# A nanobody against a Riemerella anatipestifer sorting domain

A lone tyrosine is the only aromatic residue in this site, a patch of strands and an adjoining loop on a T9SS type A sorting domain-containing protein from Riemerella anatipestifer. All structures and outcomes here come from computation, with no affinity measured.

Target sequence: MDDIVVTETTMSVSNINAKKINLVKNTVVDTQLLFGADADIKIYNVNGQLVKSAKVNNGEALNLSSLPKGVYIVSGEVNGEKVSQKIIKK

Starting nanobody: DVQLQASGGGSVQAGGSLRLSCVASQNISDFYVLGWYRQVPGSQRERVALIIPGIILYAGSVEGRFTISRDNAKNSIYLQMNNLKPEDSAVYYCRAGSSRDYWGQGTQVTVSS

Predicted starting complex, target first:
Amino acid sequence: MDDIVVTETTMSVSNINAKKINLVKNTVVDTQLLFGADADIKIYNVNGQLVKSAKVNNGEALNLSSLPKGVYIVSGEVNGEKVSQKIIKK
Amino acid sequence: DVQLQASGGGSVQAGGSLRLSCVASQNISDFYVLGWYRQVPGSQRERVALIIPGIILYAGSVEGRFTISRDNAKNSIYLQMNNLKPEDSAVYYCRAGSSRDYWGQGTQVTVSS
């Protein structure tokens, strides 16, 4: 049983209503995480530990084969706004 | 360097409430992660609540009872703790981070049955 509760609360209500460009293109990841924006990104595990940091370009792939299966949070900036997306590493 | 000052701990009876505050020495909008962790003697520090842009994570044991929030104008991070239980007794530490983490000094919460 996952003991973590993810809540998308009032922090970004206005950002949720706007048409957005996602930081990542695939939220279920076998080995490659595909990016839809230029960003300095940070990847956190569910305990909040930083597990990877990289500078990426739109269309670039980042290899995540070294990461254990699980849920991760990918954070970066898109259009001047810090954003995060949940991904699942298979 | 960033300094974090935690406060608001104390002693309460089970079922009670406390609100923790953490004041940062610089603009908290500069950080990717803001959070609260807790530790009892002899155990590792555990994540209680974490704000990442657009996402809030809670430990399952506190879900529905604790609420993390922030006030950018006051450079402050809060933890509202309701319906407290004796197992919530711990030292609570605030965190702010991006590539490097900064930690508060801790504030003791003691919940008696």

Numbering runs sequentially along each chain, without an antibody scheme. In the starting model, the binder's CDR1 covers target Lys42, Tyr44 and Lys82, while CDR2 lies against target Ile73, Ser84 and the N-terminal strand. Each round alters the running best, initially the starting nanobody, and is compared with it.

## CDR1 and CDR2 against the strands

Round 1 tries D30W/L57R, and the predicted outcome for engagement of the target is a loss. Binder Asp30 only grazes target Lys82, while binder Leu57 rests on target Ile4 and Val6. The variant cannot be placed reliably. Arginine may suit that nonpolar patch poorly, though the bulky tryptophan could also be responsible.

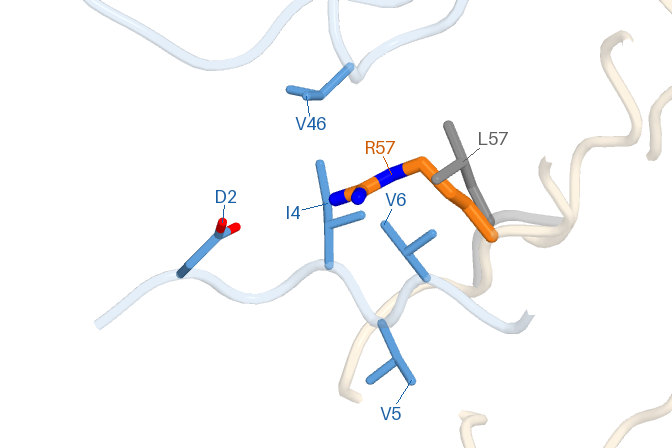
L57R overlaid on the earlier pose near target Ile4 and Val6, with the old side chain gray, the new one orange and target residues blue. Each close-up shows one of several predicted models, with close polar atoms joined by dashes; the discussion ignores those that don't recur across predictions.

Round 2, V33F/I55G, is a probable severe impairment. Binder Val33 sits against target Tyr44, and binder Ile55 against target Ile73 and Ser84. No dependable pose remains, so crowding by phenylalanine and a gap left by glycine are both possible causes.

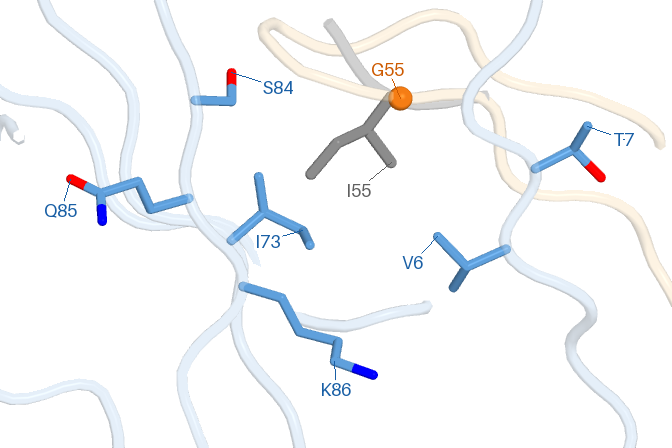
I55G overlaid on the earlier pose near target Ile73 and Ser84.

For round 3's I55T variant, predicted affinity declines sharply. Threonine keeps isoleucine's branching but is shorter and more polar, and the model finds no convincing placement. In this version of CDR2, nonpolar contact with target Ile73 seems hard to give up.

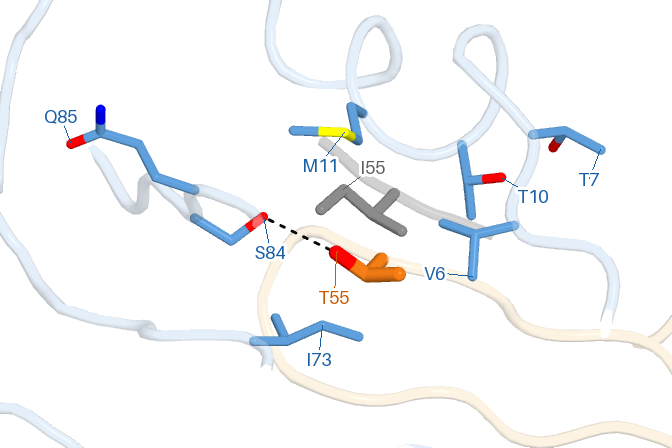
I55T beside target Ile73 and Ser84.

Round 4 examines I52G, and the computed result is a large loss relative to the running best. Binder Ile52 also leans on target Ile73. Glycine removes that side chain and makes the backbone more flexible, either of which could explain why the pose becomes uncertain.

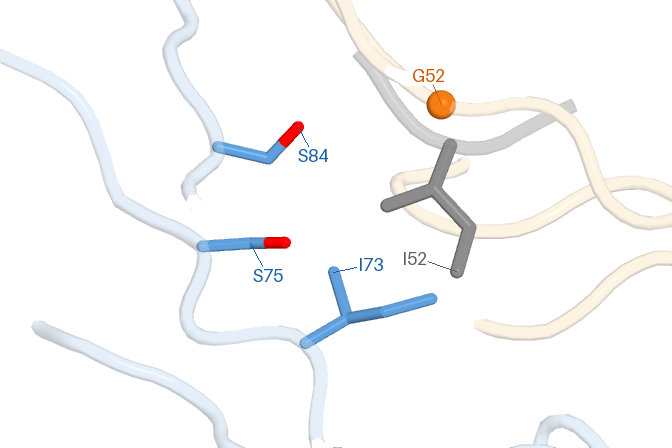
I52G near target Ile73, Ser75 and Ser84.

In round 5, the predicted outcome of F31G/I52N is a heavy loss, with no trustworthy pose. Binder Phe31 only brushes target Lys82. Asparagine puts a polar amide where binder Ile52 meets target Ile73, a likely mismatch, although the two changes cannot be separated.

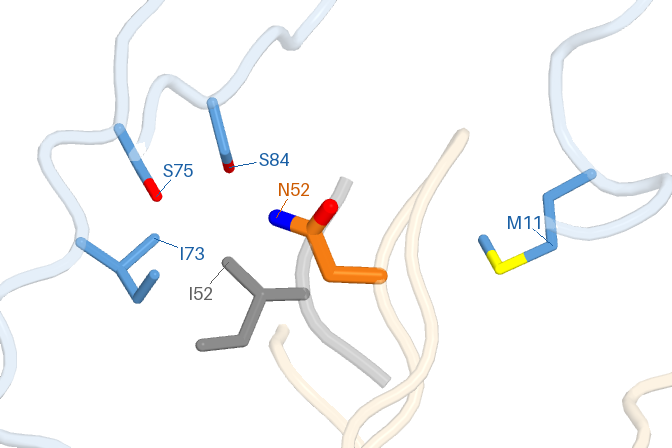
I52N overlaid on the earlier pose near target Ile73 and Ser75.

## The CDR2 turn and the Tyr44 face

Round 6, G54S, is a probable large improvement and becomes the running best. Binder Gly54 skims target Glu8 and Ser12, and the serine only skims target Ser84. The new contacts appear elsewhere: binder Tyr32 reaches target Tyr44, binder Ile55 reaches target Lys86, and the backbone of binder Ile52 hydrogen-bonds to target Ser84. Serine is less flexible than glycine and may steady the turn, seating its neighbours better.

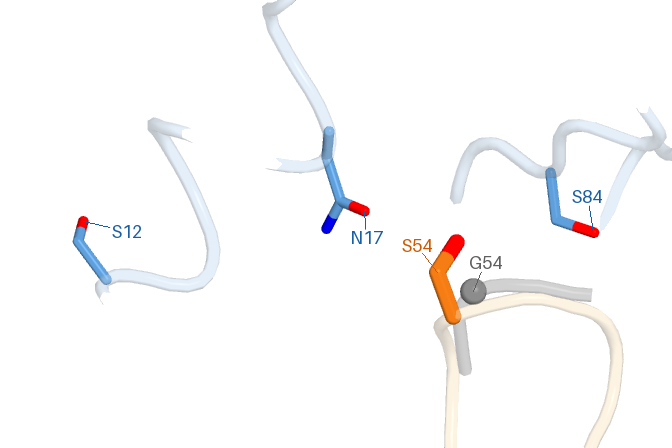
G54S with target Ser12, Asn17 and Ser84.

For round 7's L50D/I52L variant, modelled affinity falls steeply and no reliable pose emerges. In the running best, binder Leu50 lightly meets target Asn47 and Gly48, and binder Ile52 presses against target Tyr44 and Ile73. Aspartate may be costly to bury, or leucine's different branching may spoil the fit.

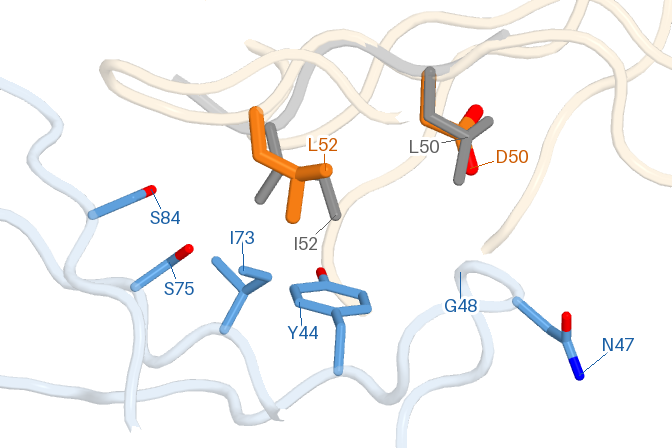
L50D/I52L overlaid on the earlier pose near target Tyr44, Asn47, Gly48 and Ile73.

Round 8 examines Y32E/L50T, and the prediction is a large loss, with the binder's placement unresolved. The ring of binder Tyr32 spans target Lys42, Tyr44, Ser75, Gly76 and Lys82. Glutamate might seem to suit the lysines, but it lacks that broad surface and would lie near target Asp40 and Glu77. Shortening binder Leu50 may contribute too.

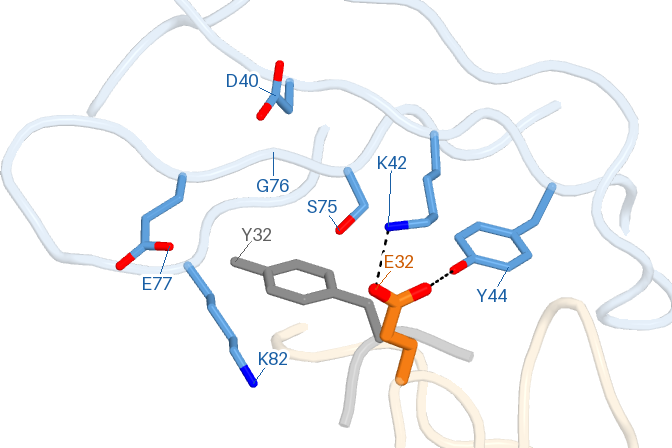
Y32E among target Asp40, Lys42, Tyr44, Glu77 and Lys82.

The predicted outcome of V33F/I55V in round 9 is a major loss, without a credible pose. Valine trims binder Ile55, which here touches target Ile73 and the stretch from Ser84 to Lys86. Phenylalanine at binder position 33 is shared with round 2, suggesting limited room against target Tyr44, but it is never tested alone.

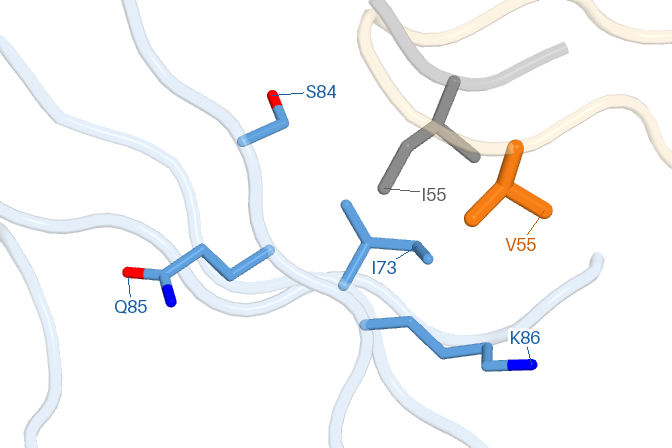
I55V beside target Ile73, Ser84, Gln85 and Lys86.

Round 10, D30Q/Y32P, is a probable impairment. Binder Gln30 makes no lasting contact, and Pro32 retains only a faint touch on target Tyr44 from the tyrosine's wide footprint. The backbone hydrogen bond from binder Ile52 to target Ser84 also disappears. As in round 8, losing the ring is a plausible cause.

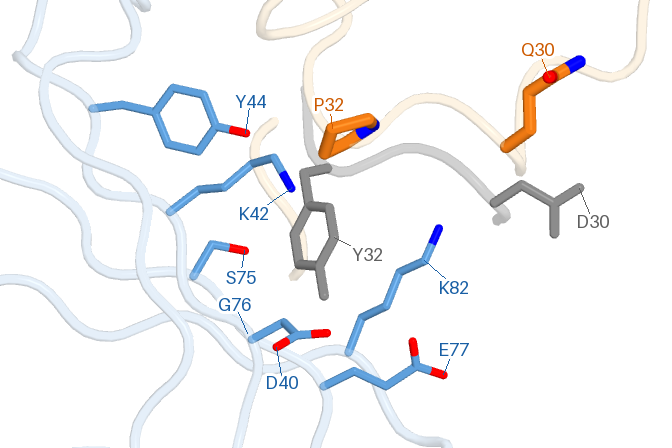
D30Q/Y32P near target Lys42, Tyr44 and Lys82.

For round 11's L50F/S54T variant, expected affinity declines. Binder Phe50 lies more fully against target Val46, Asn47 and Gly48 than leucine does, and binder Thr54 forms a backbone hydrogen bond with target Thr9. However, binder Ile52 again loses its bond to target Ser84. The added contacts may come at the cost of shifting CDR2.

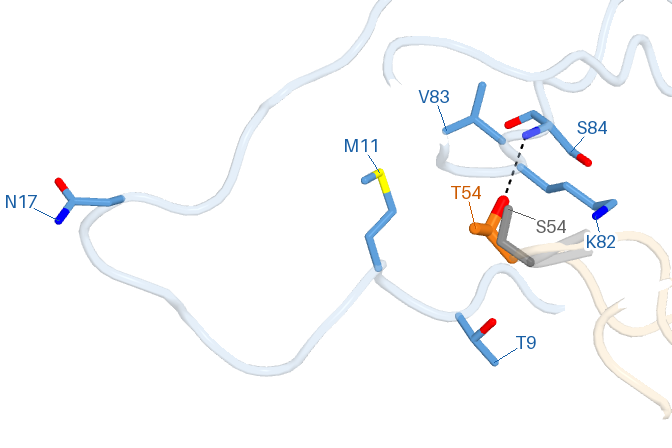
S54T with target Thr9, Val83 and Ser84.

## Around Ser84 and the lysines

Round 12 examines P53A/S99D, and the computed result is a gain, giving a new running best. Binder Ala53 keeps proline's packing on target Lys82 and Val83 but loses its backbone bond to Ser84, with which binder Ser54 now forms hydrogen bonds. In CDR3, Ser99 hardly reaches target Lys42, whereas Asp99 forms a salt bridge with it and touches target Leu50. The charge pairing, a resettled turn or both could account for the gain.

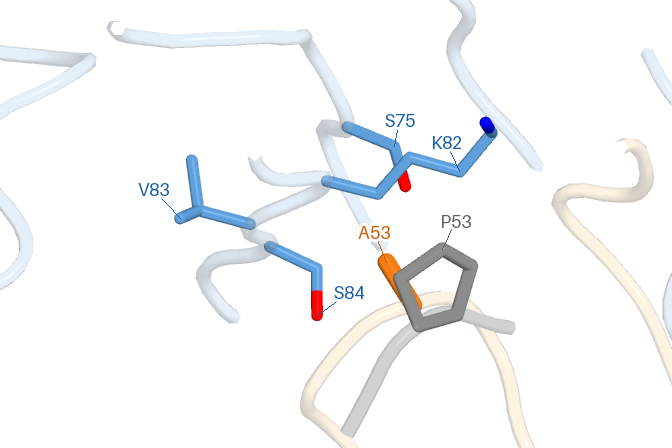
P53A beside target Lys82, Val83 and Ser84.

In round 13, the predicted outcome of F31L is a loss. Both side chains only graze target Lys82. Binder Asp30 gains a salt bridge to that lysine, but binder Ile55 leaves target Glu8 and binder Ser98 leaves target Lys42. The phenylalanine may matter indirectly, by supporting the binder's loops.

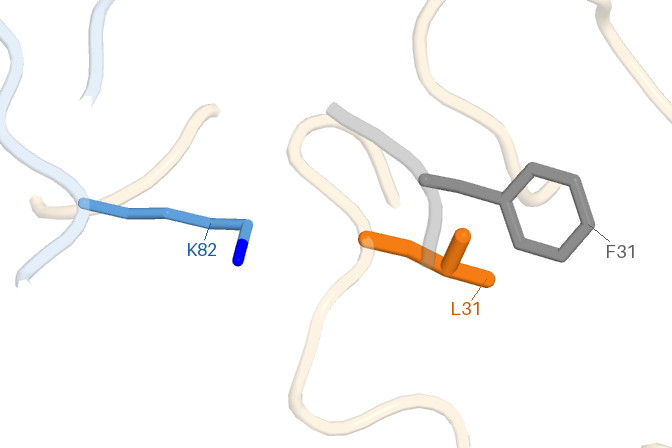
F31L near target Lys82.

Round 14, I55T/G97A, is a probable improvement and is carried forward. Binder Thr55 gives up isoleucine's packing on target Glu8 and Ser84 through Lys86. It keeps the Ile73 contact and the backbone bond to Ser84, and its hydroxyl adds a hydrogen bond to that serine. Binder position 97 has no stable target contact before or after, though neighbouring Ser98 withdraws from target Lys42 and Tyr44.

I55T alone fares far worse in round 3, so context evidently matters. The turn now carries Ala53 and Ser54, which may position the hydroxyl usefully. Ala97 could also help by stiffening CDR3, and neither change can claim the gain alone.

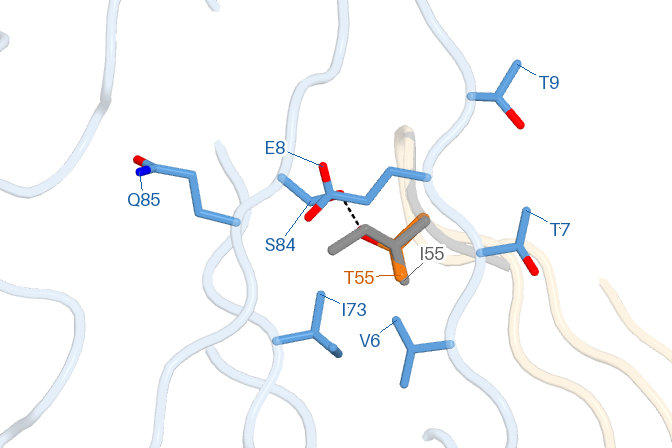
I55T with target Glu8, Ile73 and Ser84.

Round 15 applies F31L to this running best, and predicted affinity declines. The contact with target Lys82 stays marginal, while binder Ala53 slips off target Val83. Direct contacts at position 31 explain little, but the repeated result supports a structural role for the ring.

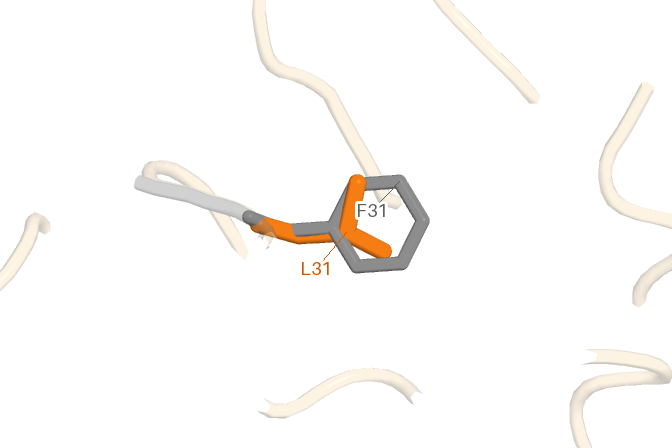
F31L, with no target residue close enough to draw.

Round 16 examines A53L/T55V, and the modelled result is a loss relative to the running best. Binder Leu53 extends its packing to target Ser84. Binder Val55 resembles threonine in shape and still meets target Ile73, but no longer hydrogen-bonds to Ser84. Binder Ser29 also loses its backbone bond to target Lys82, and binder Tyr32 loses touch with target Gly76. Extra nonpolar bulk seems a poor trade here.

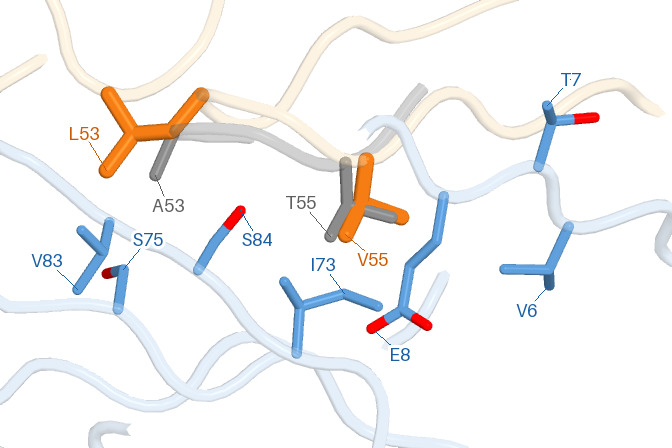
A53L/T55V near target Ile73, Val83 and Ser84.

The predicted outcome of D30Y in round 17 is essentially no change, and the running best stays. Tyrosine, like aspartate, makes only glancing contact with target Lys82, consistent with a position on the rim of the interface.

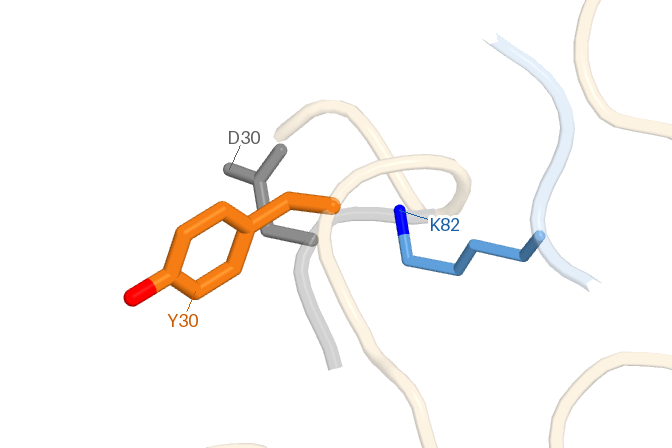
D30Y near target Lys82.

## What the target wants

The best design overall comes from round 14 and carries P53A/G54S/I55T/G97A/S99D. It is predicted to bind far better than the start, with a confidently modelled interface.

Final nanobody: DVQLQASGGGSVQAGGSLRLSCVASQNISDFYVLGWYRQVPGSQRERVALIIASTILYAGSVEGRFTISRDNAKNSIYLQMNNLKPEDSAVYYCRAASDRDYWGQGTQVTVSS

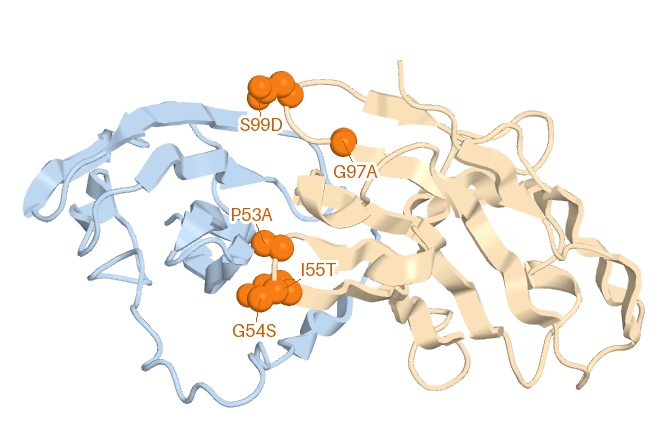
The final complex, with the target pale blue, the binder pale orange and side chains that differ from the start as orange spheres.

The predictions favor a nonpolar centre, with binder Tyr32 spread between target Lys42 and Lys82, compact Val33 on target Tyr44, and Ile52 against target Tyr44 and Ile73. Beside it, they favor a turn of small residues, binder Ala53, Ser54 and Thr55, whose hydroxyls and backbone hydrogen-bond with target Ser84. Serine at 54 is the clearest single gain. Threonine at 55 is favored only alongside the other retained changes.

At the edges, the favored design pairs acidic binder Asp99 with target Lys42 and keeps nonpolar binder Leu57 on target Val6 and Val46. Binder Tyr37, Arg47 and Arg95, none of them varied, hydrogen-bond to the target backbone from Val46 to Gly48.

The predictions argue against removing the side chain of binder Ile52 or trading Phe31 for leucine. Less certainly, since these changes come in pairs, they disfavor losing the Tyr32 ring, adding bulk at binder positions 33 or 53, and placing charge at binder positions 50 or 57.